# Side-chain replacements in a nanobody designed against a TfoX/Sxy family protein

The starting design was a nanobody (VHH) modelled with all three of its binding loops (CDRs) against a TfoX/Sxy family protein from a Rhodobiaceae bacterium. All structures and outcomes were predicted by computation and judged at the interface, with nothing measured. Residues are numbered sequentially along each chain, without an antibody scheme.

Target sequence: MSEGFQAYLEDLFAGVPGISFRRMFGGTGIFRDGVMIALVVSDVLYLKADDETAPRFEAEGKGPFFYSRKGKQVSLSYYEAPEALFEDTDTFRAWIDTATGVALAGQKDKRRKL

Starting design: QVQLQESGGGLVQAGGSLRLSCAASGSISEDDLMGWYRQAPGKQRELVAHSRLEFMTEYADSVKGRFTISRDNAKNTVYLQMNSLKPEDTAVYYCNANVNLGGGRSEDYWGQGTQVTVSS

Folding the sequences together gives this model.
């Protein structure tokens, strides 16, 4: 992730409590209170999604992050953020809160299986 | 509860290769951190490699270029390909998962460990 894009996102997320960025080779995870809600790869922001929220991204022409494993395309449950969400603070916050809800629901599924 | 079981350790000559596997039972999501630590006699346990989302990785400097972590979330399994092994790589290798439980809490799970011995 470029320094300019990181600074931009840090400003964009400033109003959301509990946000931290965790950089690794291959991408950066964005966490809210220790739960991953977003992913940054090649200066593109992706948000945690599920089967219920994915249609909202698709309606904006956005799809999931794909990567290659052994010559096959594999998708993640992270969808590219719609451009509209960068233009308005209330819209941004609503999308982030939706991604947070999806991430927290996934934690509850893990607890049931644990 | 997550249980982790390592396999693939053993004795190998310097310059050789080994592949470690770690099968997990229980729920581990793609967002959870999985990886490998090692501990040599008289030393602290240290990170070797870990992975998030199969493609996001971090390696100890001492193994970069020689070791490759890979992960198959469908099989709930993480692998460590160890090439160009050196006597300094001799240690017990532990599989680790750091699982987010919600509410800002996380928990580490550890395997029993598998011995890797590299002879000169």
């Amino acid at each position: 992730m470029s320094e300019g894009f990181q600074a931009y996102l840090e400003d964009l997320f400033a109003g959301v409590p509990g946000i931290s960025f965790r950089r690794m080779f291959g991408g950066t995870g964005i966490f809210r209170d220790g739960v991953m809600i977003a992913l940054v790869v090649s200066d593109v922001l992706y948000l945690k999604a599920d089967d219920e929220t994915a249609p909202r991204f698709e309606a904006e022409g956005k799809g999931p992050f794909f990567y290659s494993r052994k010559g096959k395309q594999v998708s993640l449950s992270y969808y590219e953020a719609p451009e509209a969400l960068f233009e308005d603070t209330d819209t941004f916050r609503a999308w982030i809160d939706t991604a947070t809800g999806v991430a927290l629901a996934g934690q509850k599924d893990k607890r049931r299986k644990l | 509860q997550v249980q982790l079981q390592e396999s693939g350790g053993g004795l190998v000559q310097a310059g050789g290769s080994l592949r470690l596997s770690c099968a997990a039972s229980g729920s581990i999501s793609e967002d959870d951190l999985m990886g490998w630590y090692r501990q040599a006699p008289g030393k602290q346990r240290e990170l070797v490699a870990h992975s998030r989302l199969e493609f996001m990785t971090e390696y100890a400097d001492s193994v970069k270029g020689r070791f490759t972590i890979s992960r198959d979330n469908a099989k709930n399994t993480v692998y460590l390909q160890m090439n160009s092994l050196k006597p300094e790589d001799t240690a017990v290798y532990y599989c680790n998962a750091n699982v987010n439980l919600g509410g800002g809490r996380s928990e580490d799970y550890w395997g029993q460990g598998t011995q890797v011995t590299v002879s000169s």

In the binder's CDR2, Leu53, Phe55 and Met56 covered a largely nonpolar surface around target Leu39, and Thr57 formed a backbone hydrogen bond with target Phe25. Salt bridges joined binder Glu30 and Asp31 to target Lys48, binder Asp32 to target Lys110, and binder Glu54 to target Arg69. CDR3 reached target Asp33, Gln107 and Lys110.

Round 1. When M56V was made, predicted recognition of the target deteriorated sharply. Binder Met56 had lain against target Met24, Gly27, Thr28 and Leu39, whereas the variant could not be placed reliably. A short, branched valine probably could not fill the space reached by the flexible methionine. The starting design remained the parent sequence, the best design so far and the basis for the next round.

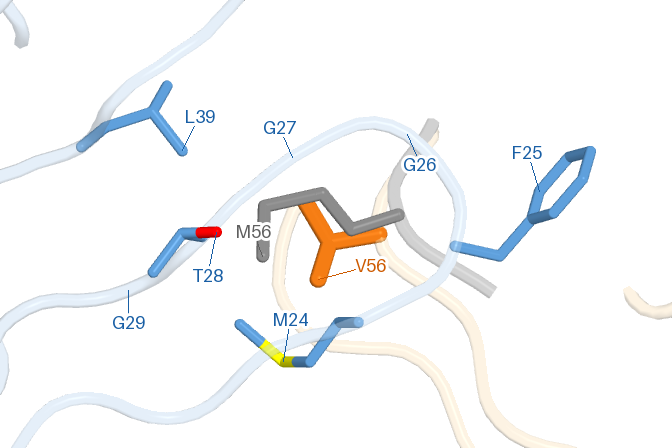
M56V, with the old side chain in gray, the new one in orange, and target residues including Met24, Thr28 and Leu39 in blue. Each close-up shows one of several predicted models, with close polar atoms joined by dashes; the text follows the consensus of the predictions, so the two can differ.

Round 2. S51F with T57I seemed to diminish predicted affinity greatly, and neither was kept. In CDR2, Ser51 had only grazed target Met24, while Thr57 had paired with the backbone of target Phe25. No dependable binding arrangement emerged, and the effects of the two replacements could not be separated.

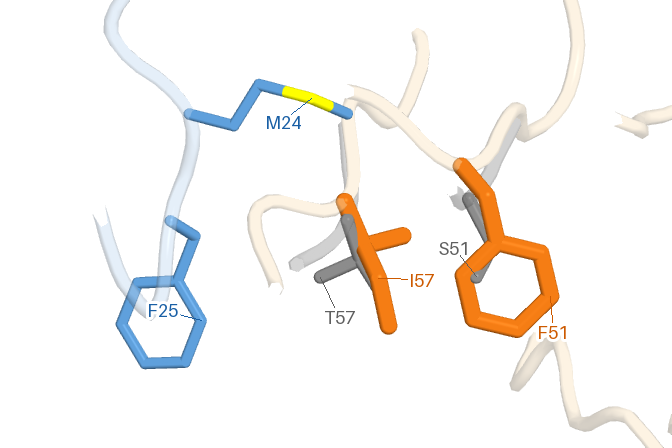
S51F and T57I near target Met24 and Phe25, with the variant overlaid on the earlier design's pose.

Round 3. Once the binder took on L101Y, its modelled engagement with the target was enhanced. Leu101 in CDR3 had hydrogen-bonded through its backbone to target Gln107, whereas the tyrosine rested against target Lys110 in the basic C-terminal tail. An aromatic ring can lie along a lysine's hydrocarbon stem, which may explain the gain. Binder Arg105 also ceased to sit near the like-charged target Arg111, although binder Ser27 lost contact with target Lys113. This variant became the parent sequence.

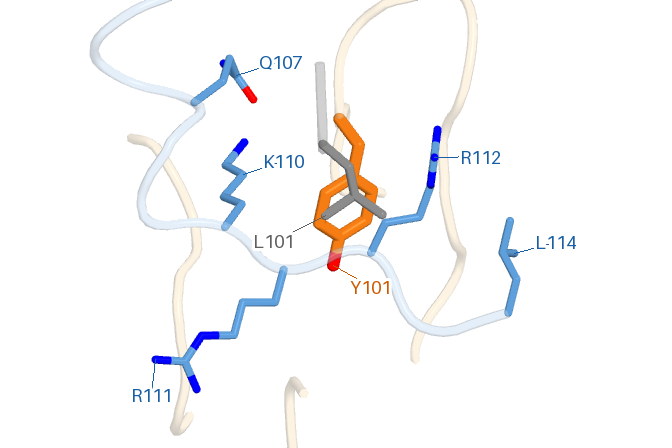
L101Y with target Gln107, Lys110, Arg111, Arg112 and Leu114.

Round 4. Against the parent sequence, F55Y with G103Y was computed to be worse and was dropped. At binder position 55, tyrosine added a hydrogen bond to the backbone of target Gly26 but lost the phenylalanine's contacts with target Leu39 and Val41. In CDR3, Tyr103 traded the glycine's backbone bond with target Asp33 for contact with target Leu104 and Arg111. Either exchange could have been responsible.

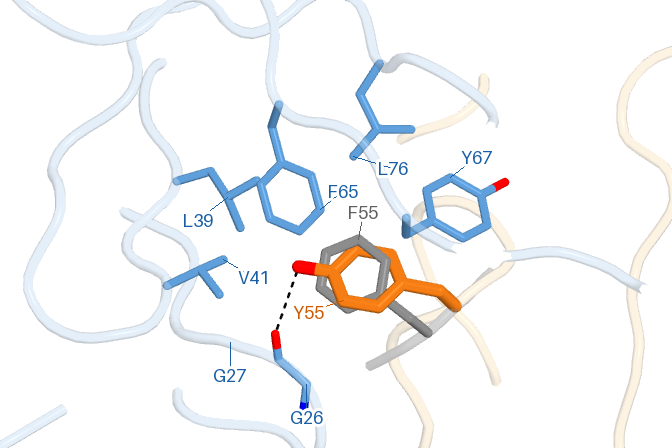
F55Y among target residues including Gly26, Leu39, Val41 and Phe65.

Round 5. With R52Y made, recognition was predicted to deteriorate, and the parent sequence stood. Arg52 in CDR2 had touched target Met24 and Phe31 while lying near the like-charged target Arg22. Tyrosine kept those contacts, hydrogen-bonded to Arg22 and reached target Met36, and binder Glu58 gained a salt bridge to Arg22. Although binder Leu33 lost contact with Met24, these mostly favorable-looking changes did not explain the result.

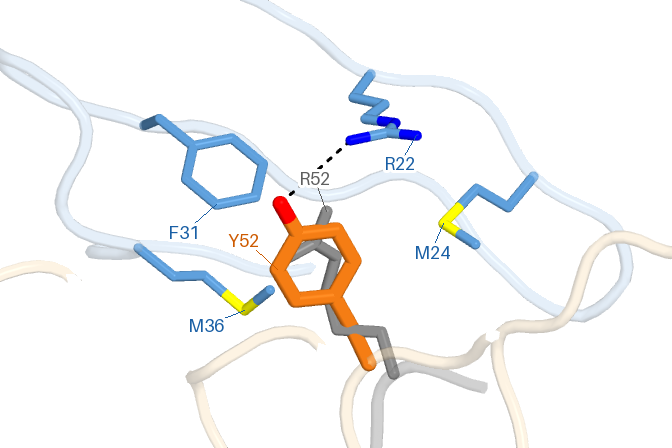
R52Y with target Arg22, Met24, Phe31 and Met36.

Round 6. S51L with T57A appeared to reduce modelled affinity severely, and the pair was discarded. Binder Leu51 brushed target Met24 as lightly as serine had, and binder Ala57 kept the backbone bond to target Phe25. Elsewhere, binder Met56 gained contact with target Leu39 while binder Leu33 lost Met24. Such modest changes did not account for so large a decline, which may have reflected a role for the original residues in shaping CDR2.

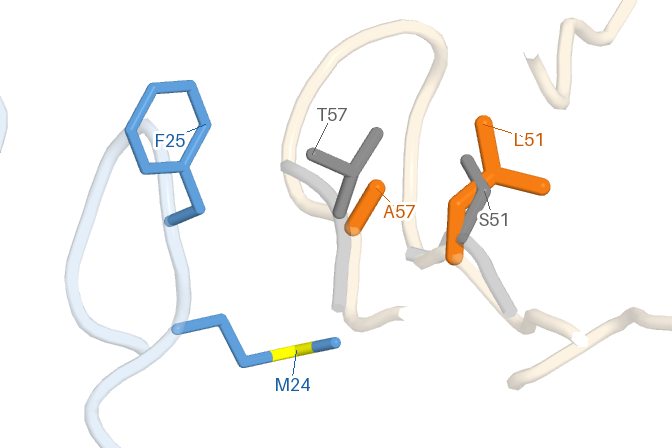
S51L and T57A beside target Met24 and Phe25.

Round 7. When the binder took on N100S, its predicted engagement was essentially preserved. Serine kept this CDR3 position's backbone hydrogen bond to target Lys110 and added a bond to the backbone of target Gly34. The extra bond brought no clear benefit, perhaps because it merely replaced bonds to water. The parent sequence retained Asn100.

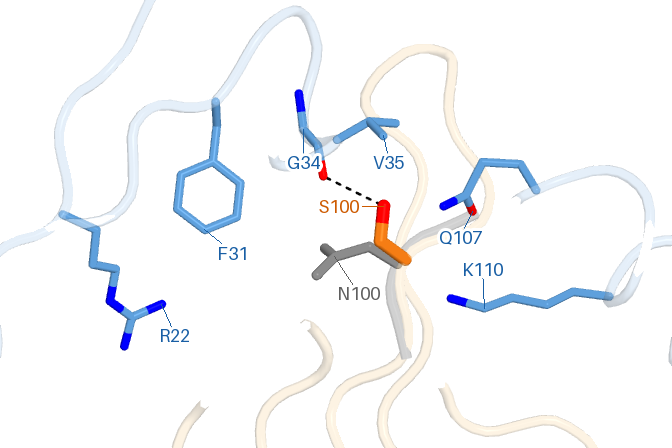
N100S with target residues including Arg22, Gly34 and Lys110.

Round 8. Compared with the parent sequence, R52L gave a worse prediction and was not kept. Leucine removed the like-charge pairing with target Arg22, maintained contact with target Met24 and Phe31, and added target Met36. However, binder Glu30 lost its salt bridge to target Lys48 and its hydrogen bond to target Ser77. Those losses may have outweighed the local gain.

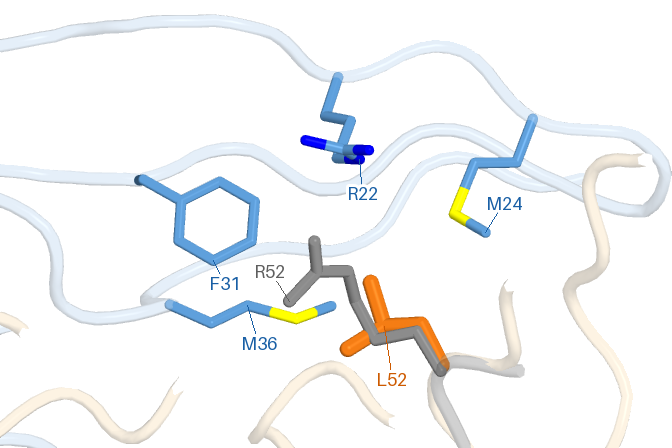
R52L with target Arg22, Met24, Phe31 and Met36.

Round 9. When D32W and T57I were made together, computed recognition deteriorated markedly, and both were rejected. In CDR1, tryptophan exchanged the aspartate's salt bridge with target Lys110 for a hydrogen bond to target Gln107, and binder Tyr101 also lost its contact with Lys110. Binder Ile57 kept the backbone bond to target Phe25. Disengagement from the lysine was a plausible cause, but T57I had also been part of the steep decline in round 2.

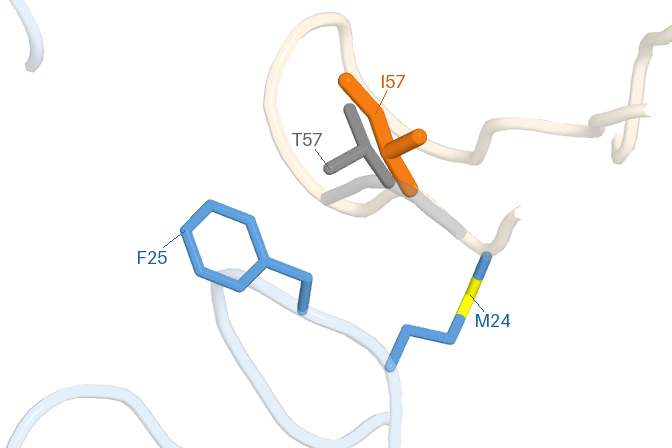
T57I beside target Met24 and Phe25.

Round 10. F55R seemed to diminish predicted affinity, leaving the parent sequence unchanged. Binder Phe55 had nestled among target Gly26, Leu39, Val41, Phe65, Tyr67 and Leu76. Arginine hydrogen-bonded to the Gly26 backbone but packed only against Phe65. As with tyrosine in round 4, a new polar bond apparently could not repay lost nonpolar contact.

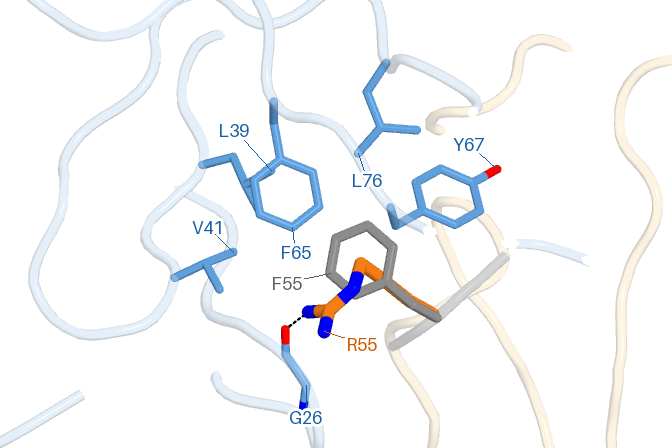
F55R among target Gly26, Leu39, Val41, Phe65, Tyr67 and Leu76.

Round 11. Once the binder took on L53G and G103S, its modelled engagement was severely impaired, and neither was carried forward. Binder Leu53 had leaned on target Leu39 and Leu76, and binder Gly103 had shared a backbone bond with target Asp33. The variant had no trustworthy placement. Removing a hydrophobic side chain from CDR2 was a likely cause, although the serine could have contributed.

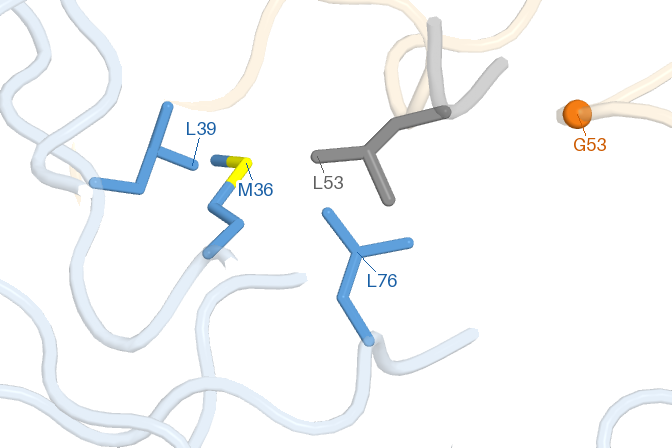
L53G with target Met36, Leu39 and Leu76.

Round 12. Relative to the parent sequence, L33F was predicted to be far worse and was set aside. Leu33 in CDR1 had rested on target Met24, and with phenylalanine the complex could not be modelled confidently. The larger, rigid ring may not have fitted there despite being hydrophobic.

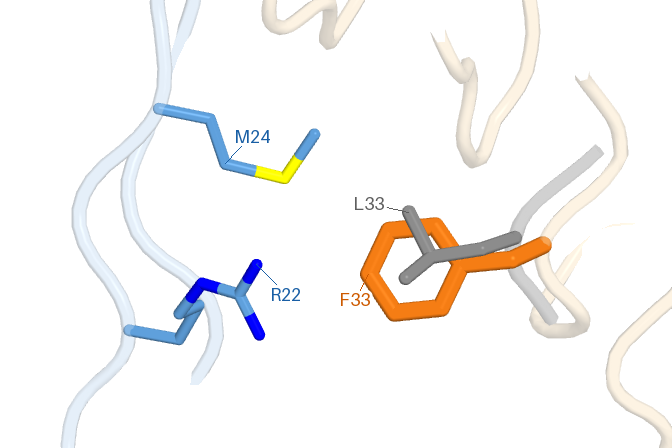
L33F near target Arg22 and Met24.

Round 13. With G102Q and R105T made in CDR3, predicted recognition improved. Binder Gly102 had only skimmed the target, whereas glutamine settled against Leu104 in a target helix. Binder position 105 stayed peripheral, its faint contact moving from target Leu114 to Arg112. Binder Asn100 gained a hydrogen bond to target Arg22 and binder Tyr101 reached target Arg112, while binder Glu30 lost its bond to target Ser77. Added packing, less positive charge near the basic tail, or both may have helped. The variant became the parent sequence.

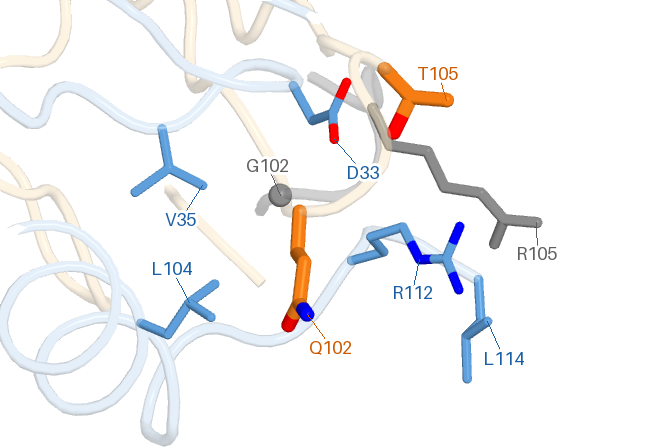
G102Q and R105T with target Asp33, Val35, Leu104, Arg112 and Leu114.

Round 14. R52Y with Y101W appeared to lower computed affinity greatly, and both were dropped. Binder Tyr101 had lain along target Lys110, Arg111 and Arg112, hydrogen-bonding to the Arg111 backbone. Tryptophan instead met target Lys108, Asp109 and Lys110, with a backbone bond to target Gln107, and binder Ser27 lost its hold on Asp109 and Lys110. Binder Tyr52 added contacts with target Met24 and Met36. Because R52Y alone had been unfavorable, the decline could not be assigned wholly to the rearranged tail contacts.

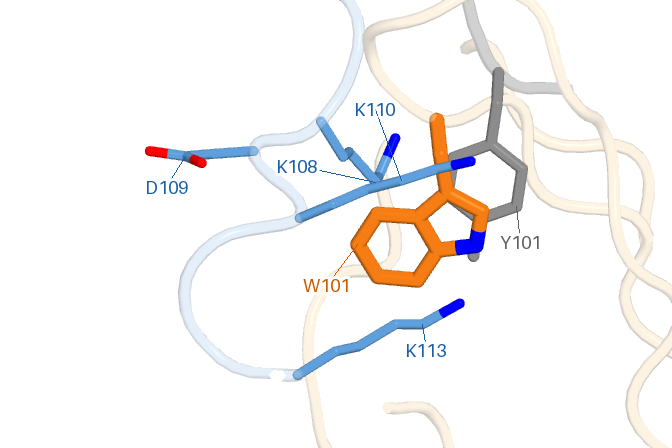
Y101W with target Lys108, Asp109, Lys110 and Lys113, the old binder being overlaid on the new pose.

Round 15. When the binder took on Y101I and T105R, its expected engagement was impaired, so the parent sequence stood. Binder Ile101 gave up the tyrosine's tail contacts and only grazed target Gln107, while the restored binder Arg105 found no stable partner. Binder Gln102 left target Leu104 to hydrogen-bond with target Arg111. The result was consistent with a preference for tyrosine, although the returning positive charge may also have mattered.

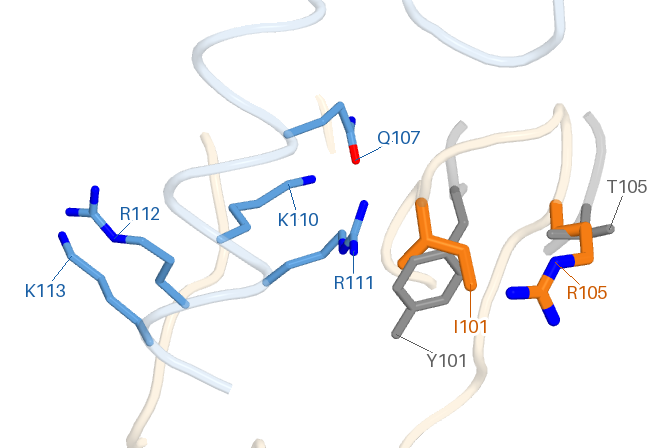
Y101I and T105R with target residues including Gln107, Lys110, Arg111 and Arg112.

Round 16. Set against the parent sequence, S29G with R52Q was computed to be worse and was not adopted. Position 29 in CDR1 remained in marginal contact with target Gln107 and Lys110, and binder Gln52 touched target Met24 instead of Phe31. The nanobody shifted, separating binder Leu53 from target Tyr78 and binder Phe55 from target Gly26. Since the tyrosine and leucine variants had also fared worse, binder Arg52 may have helped position the loops.

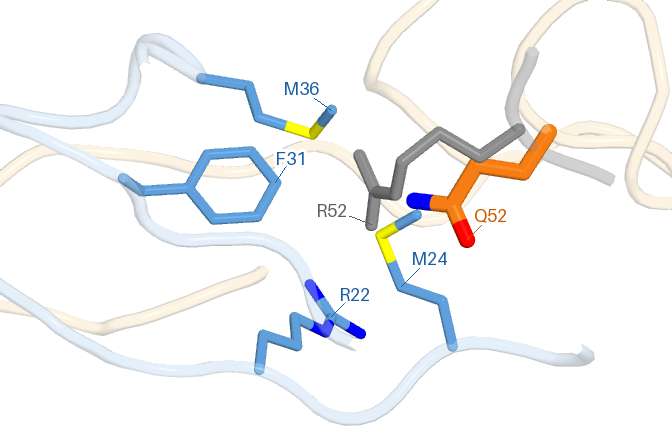
R52Q with target Arg22, Met24, Phe31 and Met36.

Round 17. After S27Y and G104N were made, predicted recognition continued about unaltered. In CDR1, Tyr27 replaced the serine's hydrogen bond to the backbone of target Asp109 with packing against that residue, and still touched target Lys110. In CDR3, Asn104 kept the backbone bond to target Asp33 and added packing against it and target Gly34. The replacements may have been individually neutral or may have offset each other, and neither was kept.

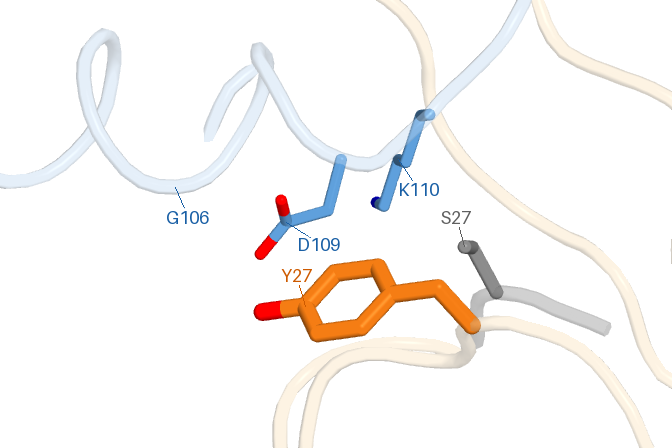
S27Y near target Gly106, Asp109 and Lys110.

Round 18. L53K seemed to diminish predicted affinity drastically and was discarded. Binder Leu53 had sat against target Met36, Leu39 and Tyr78, and the lysine variant could not be positioned with confidence. Burying a charge on this nonpolar surface was probably costly. Together with round 11, this suggested a need for a hydrophobic side chain there.

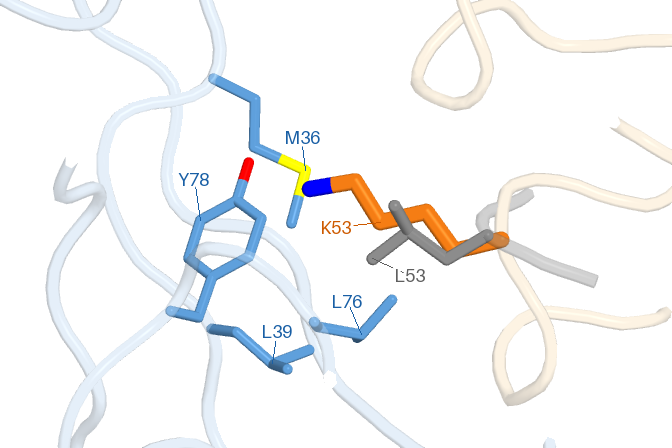
L53K with target Met36, Leu39, Leu76 and Tyr78, the variant being overlaid on the earlier design's pose.

The best design overall came from round 13 and carried L101Y, G102Q and R105T, all in CDR3. It was predicted to engage the target better than the starting design, and its interface was modelled with confidence.

Final design: QVQLQESGGGLVQAGGSLRLSCAASGSISEDDLMGWYRQAPGKQRELVAHSRLEFMTEYADSVKGRFTISRDNAKNTVYLQMNSLKPEDTAVYYCNANVNYQGGTSEDYWGQGTQVTVSS

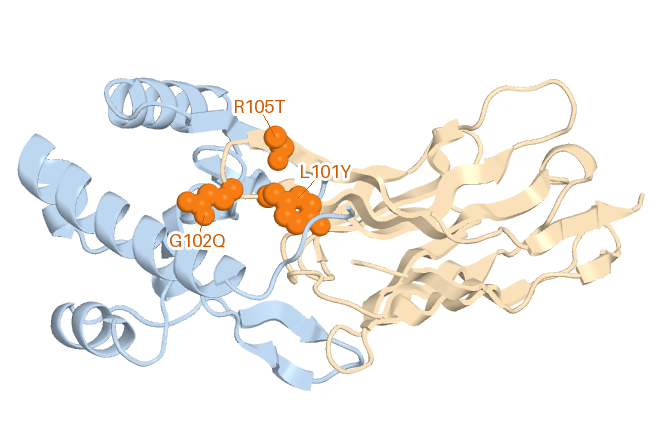
The whole final complex, with the target in pale blue, the binder in pale orange and the side chains that differ from the start as orange spheres.

Against this target, the predictions favored a hydrophobic CDR2 anchor: leucine at binder position 53 against target Met36 and Leu39, phenylalanine at 55 among target Leu39, Val41 and Phe65, and methionine at 56 against target Met24. Around it, they favored keeping binder Leu33 and Arg52, the latter despite its like-charged neighbor. Binder Ser51, Thr57 and the salt-bridging Asp32 also seemed best retained, although they were changed only in pairs of replacements. The predicted gains lay in CDR3, with tyrosine at 101 along the target's basic tail and, jointly, glutamine at 102 and uncharged threonine at 105. The predictions disfavored positive charge at binder positions 53 and 55, a short branched side chain at 56, an aromatic ring at 33, and new hydrogen bonds gained at the expense of the anchor's nonpolar packing.